Mutating a nanobody against a YARHG domain-containing protein

Our target is a YARHG domain-containing protein from Leptotrichia: MNENSSSTTVNGSNDFNSNLDLNDLHKLINEVNSGDDSSLSNYIKADLRILRNMVFAEKGFRIQKAGLKEYFEQKSWYNPYIDNQNDISLNIKEKRFLKAVQKYEEN

Our starting nanobody, numbered sequentially along its chain, is: EVQLVESGGGLVQAGGSLRLFCAASGFTLDNQLVAWLRQAPGKRREWVALIRKDGSTKYADSVKDRFTISRDNAKNTVSLQMNSLKPEDTAIYFCARQGDSGNPLWGQGTQVTVSS

Folding the sequences together gives this model.
Amino acid sequence: MNENSSSTTVNGSNDFNSNLDLNDLHKLINEVNSGDDSSLSNYIKADLRILRNMVFAEKGFRIQKAGLKEYFEQKSWYNPYIDNQNDISLNIKEKRFLKAVQKYEEN
Amino acid sequence: EVQLVESGGGLVQAGGSLRLFCAASGFTLDNQLVAWLRQAPGKRREWVALIRKDGSTKYADSVKDRFTISRDNAKNTVSLQMNSLKPEDTAIYFCARQGDSGNPLWGQGTQVTVSS
């Protein structure tokens, strides 16, 4: 990884963090589940949307939303086979993470 | 320890049939959504068919009316009946179940080769 995003200023007018990937997601899931979701404030809403959808994409959900579909189709780990979100089974850590992301995405 | 094991692959002539099996060990497939995917050489893994907890099924257009997915809870298996096979069906076939966290649980795959 690790080009730290040169747009780490509080999510001004910048587009997606073009390199968000599973390592970023898993790190953030672990941080939220250890009781600290504060780093989510460093992401613009577009990046938070990618992270939220990545939980589903990793689990095999077919992402159809324009822009997001193309983003995930470039990932070698993306192998979708579920087209109904109700068929996705989320564990407690994933549910807590999604709730935290929603909090920062709405503000 | 949980595993999925695919079997039933082999070499078959175009127009022939094969039946693949996906067997679970270390857990029950009962009431699990299970899918078959396949990977041809040099291609990404593509979805083929799924069977939901309620028994409803869905198929990729390329295999519709030729392939049938079914579940046998007593044997702890899901199977894929493949009829009217074409050379384009040549691939490694994988079964998958949703993982408890993140990535799905995959089997090692079984090779299907359709000749001529």

The structures and binding effects I describe may be plausible, but all are computed rather than measured.

We begin with R52K, in the binder's CDR2, where Arg52 rests against target Asp87 and forms a salt bridge with it. Here's my read on R52K: probably a large loss in affinity. The variant has no reliable bound pose, so we keep the starting design as the parent sequence. Lysine preserves the charge, which suggests that arginine's reach or its flat guanidinium group matters too.

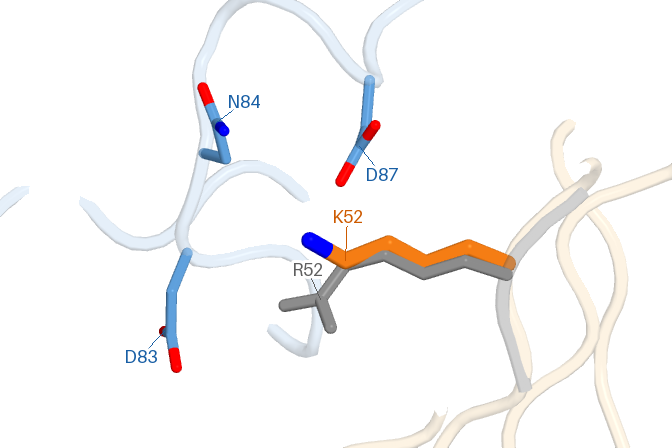
R52K near target Asp83, Asn84 and Asp87, with the old side chain gray, the new one orange and target residues blue. Here and below, any dashes link polar atoms that lie close in one sampled model; some don't hold up in repeat predictions, and the text doesn't count them.

Next come Q98H, D100S and S101G, together in CDR3. Gln98 touches target Ile82 and Ile88 and hydrogen-bonds to the backbone of Asp87 and Ser89. The Asp100 backbone bonds to target Asn91, while Ser101 only grazes the surface. Benchmarked against the parent sequence, this variant ranks higher for predicted binding, and all three mutations carry forward.

His98 now lies against target Lys59, Ile82, Ile88 and Ser89, keeping the Ser89 bond. The Ser100 backbone bonds to target Ser89, and that of Gly101 to Lys59, Ser89 and Asn91. Binder Ala96 and Asn103 also pick up target Tyr81 and Glu58, respectively. The loop seems to settle closer, though I can't credit any single mutation.

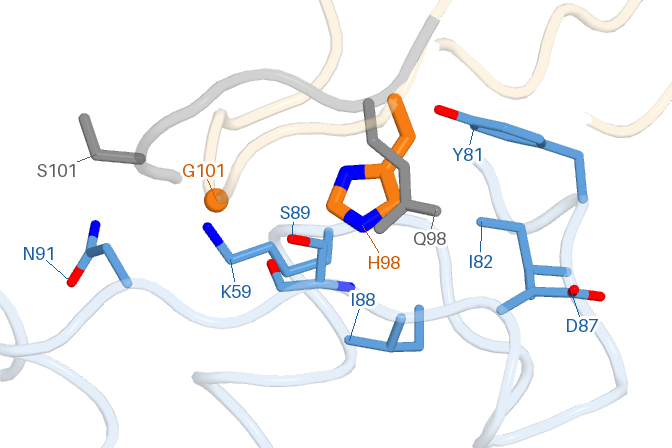
Q98H and S101G with target Lys59, Ile82, Ile88, Ser89 and Asn91.

P104L replaces a CDR3 proline nestled against target Glu58, Lys59 and Tyr81. The prediction labels this variant strongly affinity-lowering, and no convincing complex emerges. Proline's compact, rigid ring may both fit this spot and hold the loop in shape.

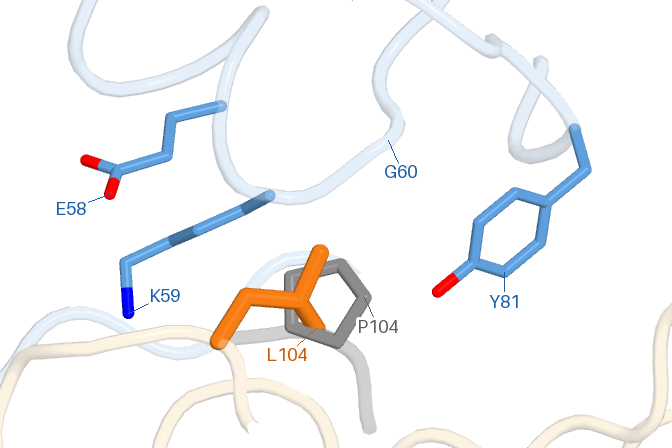
P104L with target Glu58, Lys59, Gly60 and Tyr81.

Now take L33R, A96Y and H98W. Leu33, in CDR1, contacts target Tyr81, Ile82 and Asp87; Ala96 also meets Tyr81; and His98 sits against target Lys59, Ile82, Ile88 and Ser89. If these mutations were made, binding would probably be severely compromised. The binder can't be placed with confidence. Every replacement is larger, so crowding is a reasonable guess.

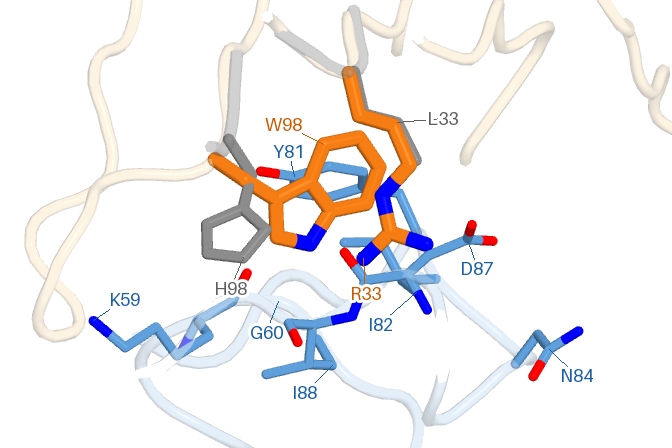
H98W and L33R, laid onto the parent's pose, with target Lys59, Tyr81, Ile82, Asp87 and Ile88.

N103D changes a CDR3 asparagine that hydrogen-bonds to target Glu58 and Lys59. In terms of predicted binding, it is a big step backward from the parent sequence, leaving no dependable pose. The shape hardly changes, so I suspect repulsion between the new negative charge and target Glu58.

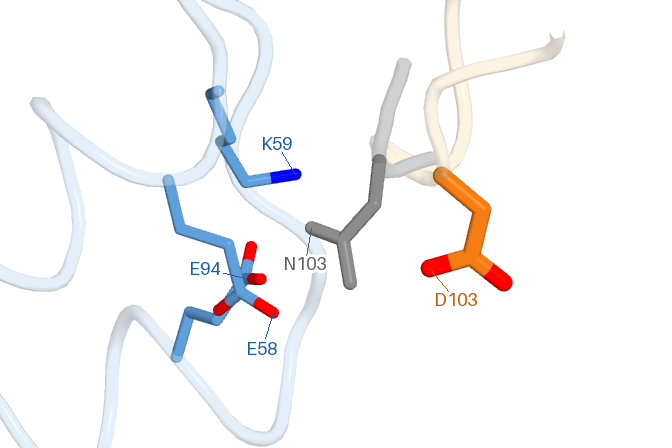
N103D with target Glu58, Lys59 and Glu94.

L33I, R52F and G101Y span all three CDRs. Leu33 touches target Tyr81, Ile82 and Asp87, Arg52 pairs with Asp87, and the Gly101 backbone bonds to target Lys59, Ser89 and Asn91. The modeling suggests that this combination greatly loosens binding, and it settles on no clear arrangement. Losing the salt bridge could be enough, though tyrosine may also be too bulky for the glycine's place.

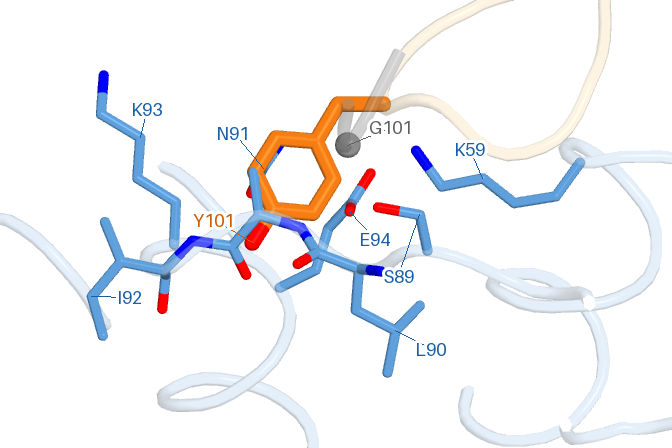
G101Y, laid onto the parent's pose, with target Lys59 and Ser89 through Glu94.

S100T adds a methyl group to a CDR3 serine whose backbone bonds to target Ser89. My read on this one is probably a loss in affinity. Thr100 only brushes that serine, and the hydrogen bond is gone. Branching so near the main chain may nudge the loop out of position.

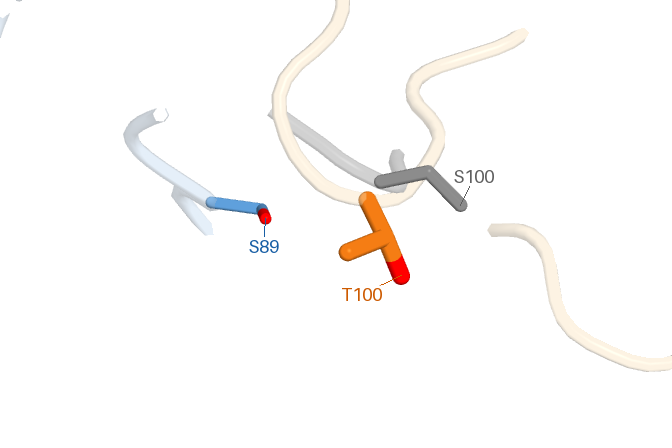
S100T beside target Ser89.

R52G and G99D alter the arginine paired with target Asp87 and a CDR3 glycine that skims target Ser89. Compared with the parent sequence, this variant ranks far lower for predicted binding and yields no trustworthy pose. Removing a positive charge and adding a negative one likely suits this acidic patch poorly, but the pair doesn't separate those effects.

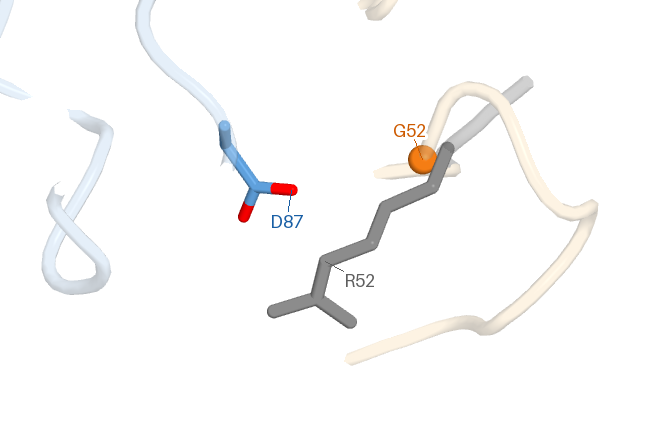
R52G, laid onto the parent's pose, with target Asp87.

Consider L33Y with L50I. Leu33 lies against target Tyr81, Ile82 and Asp87, while Leu50, in CDR2, scarcely reaches Tyr81. This variant is predicted to be affinity-lowering. Tyr33 keeps those contacts and adds a hydrogen bond to the target's Tyr81 backbone, and Ile50 remains peripheral. However, binder Arg52 loses its salt bridge, which may cost more than the new bond returns.

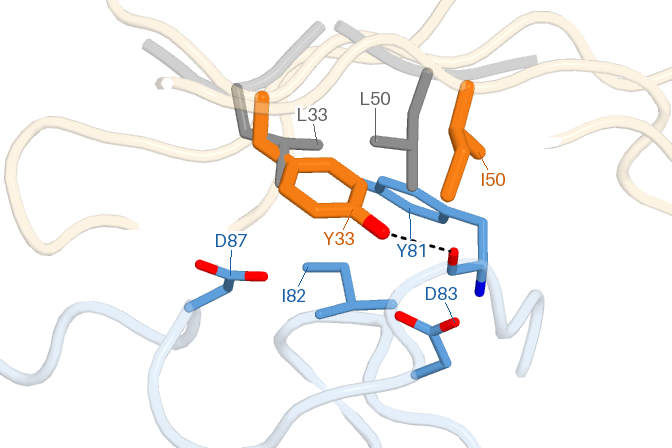
L33Y and L50I with target Tyr81, Ile82, Asp83 and Asp87.

P104N puts a polar side chain where proline meets target Glu58, Lys59 and Tyr81. If it were made, binding would probably be compromised. Asn104 hydrogen-bonds to target Tyr81 and the Lys59 backbone, but its neighbors let go: His98 stops packing against target Ser89, and Gly101 and Asn103 lose their bonds to target Asn91 and Glu58, respectively. As with leucine, I infer that the loop misses proline's rigidity.

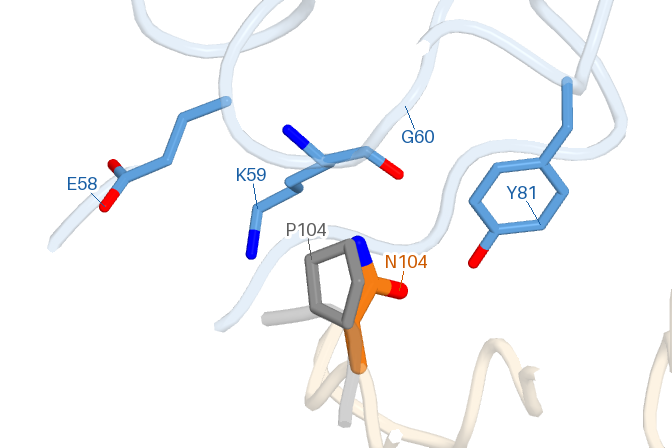
P104N with target Glu58, Lys59, Gly60 and Tyr81.

Now we combine L33Y, A35F and N103Q. Leu33 and Ala35, both in CDR1, share contact with target Tyr81, and Asn103 bonds to target Glu58 and Lys59. The modeled complex suggests much looser binding, with the binder shifted. Tyr33 moves to target Ser89, Phe35 meets target Tyr81 and Ile82, and Gln103 touches target Glu58 and bonds to the Trp77 backbone. Binder Lys58 switches its salt bridge from target Asp83 to Asp87. Perhaps the aromatic rings don't fit the original arrangement.

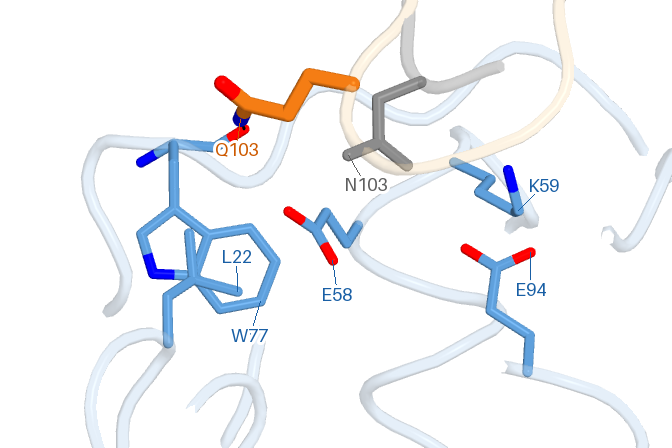
N103Q with target Leu22, Glu58, Lys59, Trp77 and Glu94.

Here is R52G alone, at the arginine that pairs with target Asp87. My read is probably a large loss in affinity. No credible pose is found, so this mutation is damaging even without G99D, presumably because glycine offers the aspartate neither charge nor packing.

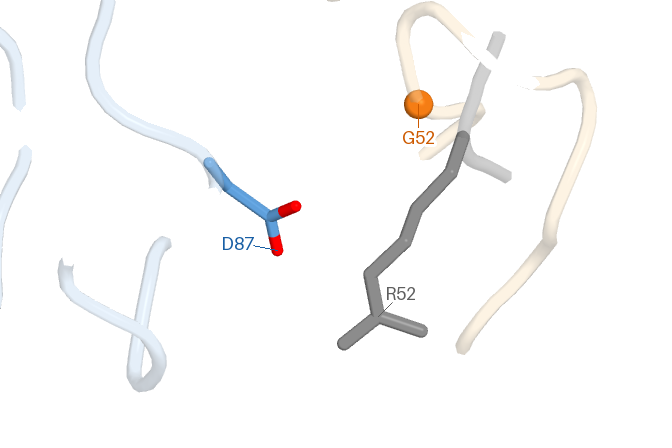
R52G beside target Asp87.

L33P and L50G replace two leucines, the first against target Tyr81, Ile82 and Asp87, the second at the fringe of Tyr81. Set against the parent sequence, the variant ranks far lower for computed binding, and its placement is uncertain. Proline and glycine could both unsettle the strands supporting this face of the nanobody.

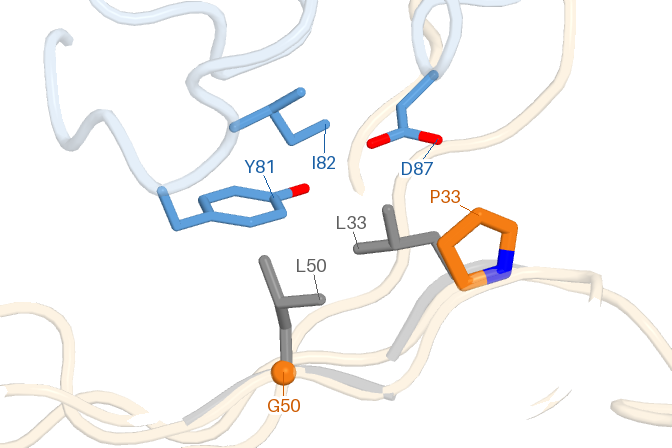
L33P and L50G, laid onto the parent's pose, with target Tyr81, Ile82 and Asp87.

Back in CDR3, we have G99L, N103F and P104N. Gly99 lightly touches target Ser89, while Asn103 and Pro104 both meet target Glu58 and Lys59, the proline also reaching Tyr81. The prediction marks this variant as strongly affinity-lowering, with no well-defined complex. P104N was already unfavorable alone, and the bulky additions may distort the loop further.

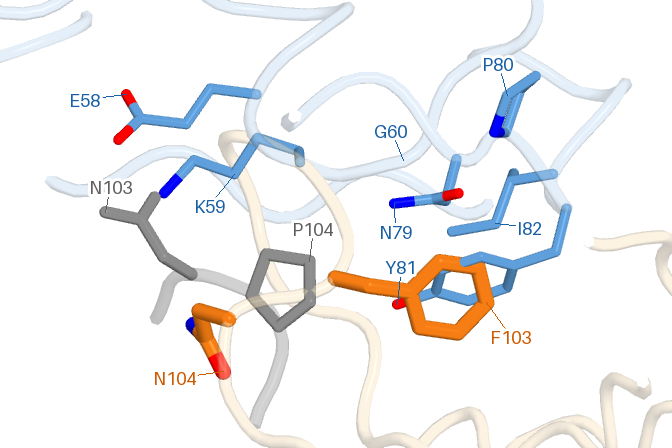
N103F and P104N, laid onto the parent's pose, with target Glu58, Lys59 and Tyr81.

N103P puts proline in place of the asparagine bonded to target Glu58 and Lys59. In terms of predicted binding, it is an improvement, and it joins the parent sequence. Pro103 rests against target Glu58 without those hydrogen bonds. His98 and the backbones of Gly99 and Ser100 now bond to target Lys59, while Gly101 gives up its bonds to target Lys59 and Ser89. Adjacent prolines may stiffen the loop in a useful shape, making the asparagine's own bonds dispensable.

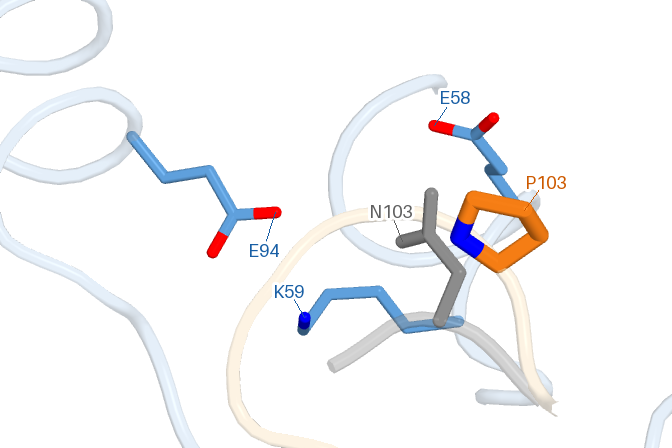
N103P with target Glu58, Lys59 and Glu94.

On this new parent sequence, R52G comes up again, with Arg52 still paired to target Asp87. The modeling suggests that it sharply loosens binding, and again there is no reliable pose. The revised CDR3 apparently can't make up for the missing arginine.

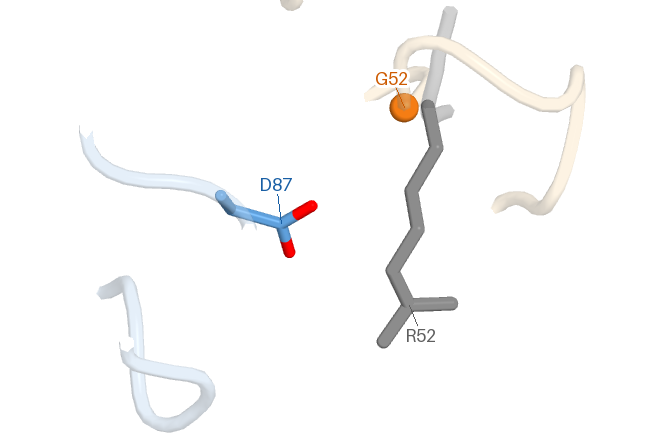
R52G with target Asp87.

R97K and G99S both fall in CDR3. Arg97 makes only glancing contact with target Tyr81, and the Gly99 backbone bonds to target Lys59. Here's my read on the pair: probably a gain in affinity, so both carry forward. Lys97 and Ser99 make the same contacts as their predecessors. Ser100 gains packing against target Ser89, while Arg52 keeps only its salt bridge to target Asp87 and His98 loses its bond to target Lys59. These contacts don't clearly explain the gain.

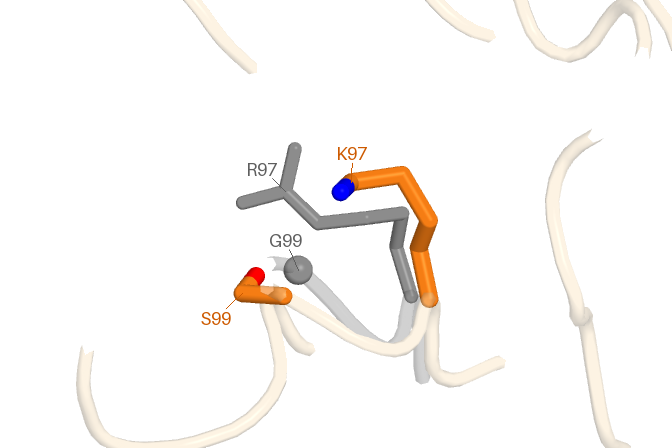
G99S and R97K, with no target residue close enough to be drawn.

Then we have H98K with P103N. His98 touches target Lys59, Ile82 and Ile88 and bonds to the Ser89 backbone, and Pro103 meets target Glu58. Benchmarked against the parent sequence, the variant ranks far lower for predicted binding and lacks a convincing pose. Earlier parents accommodated Asn103, so I suspect the new positive charge near target Lys59, although H98K isn't tested alone.

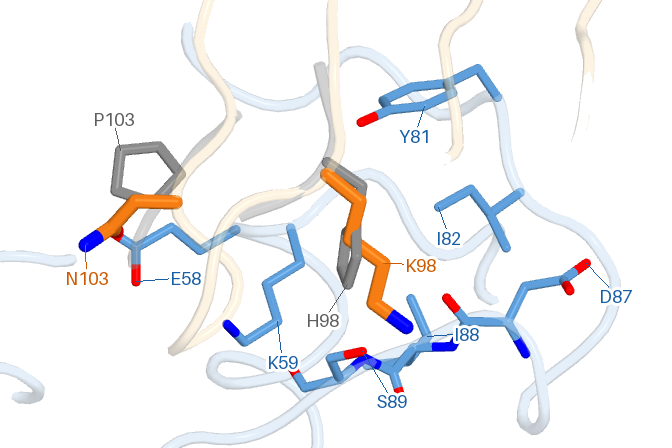
H98K and P103N, laid onto the parent's pose, with target Glu58, Lys59, Ile82, Ile88 and Ser89.

Now take L33A, S100D and P104G. Leu33 contacts target Ile82 and Asp87; Ser100 touches target Ser89 and bonds through its backbone to Lys59 and Asn91; and Pro104 meets target Lys59 and Tyr81. This variant is predicted to be strongly affinity-lowering, and no clear complex forms. Reduced packing and a floppier loop are plausible causes, but their shares are unknown.

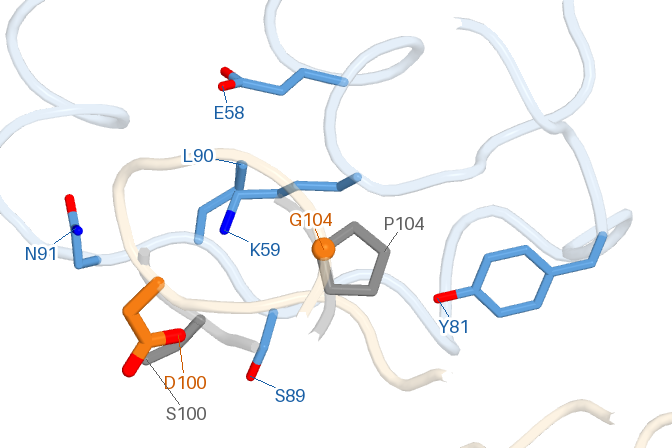
S100D and P104G with target Glu58, Lys59, Tyr81, Ser89 and Asn91.

The best design overall carries R97K, Q98H, G99S, D100S, S101G and N103P. Its interface is confidently modeled, and its predicted binding is far better than the starting design's.

Its sequence is: EVQLVESGGGLVQAGGSLRLFCAASGFTLDNQLVAWLRQAPGKRREWVALIRKDGSTKYADSVKDRFTISRDNAKNTVSLQMNSLKPEDTAIYFCAKHSSGGPPLWGQGTQVTVSS

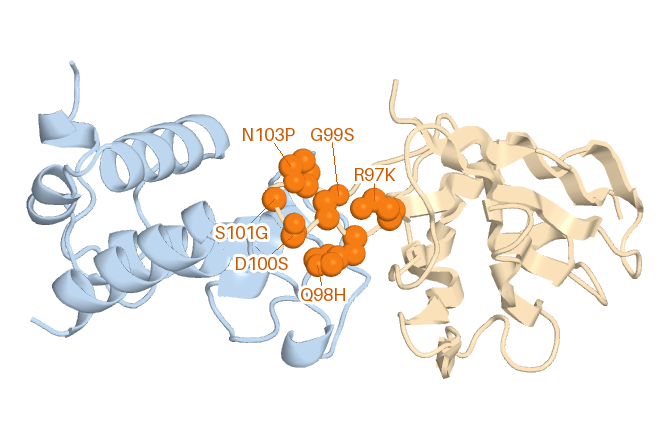
The whole final complex, with the target pale blue, the binder pale orange and side chains that differ from the start as orange spheres.

So what does this target want? The predictions favor a hydrophobic cradle for its Tyr81, built from binder Ala35, Leu37, Trp47 and Pro104, with Leu33 against target Ile82 and Trp106 against target Asn79. They favor positive partners for its aspartates: binder Lys58 for Asp83 and, for Asp87, an arginine at 52 that even lysine can't replace.

In CDR3, they favor a loop with histidine at 98 against the target's isoleucines, small residues from 99 to 102 whose backbone can reach target Lys59, Asn91 and Glu94, and prolines at 103 and 104. They argue against a negative charge at 103, branching at 100, replacing Arg52 or Pro104 and, on the evidence of combined mutations only, extra bulk at 33 and 35. A new hydrogen bond seems a poor trade here when it disturbs the salt bridge or the fit of the loop.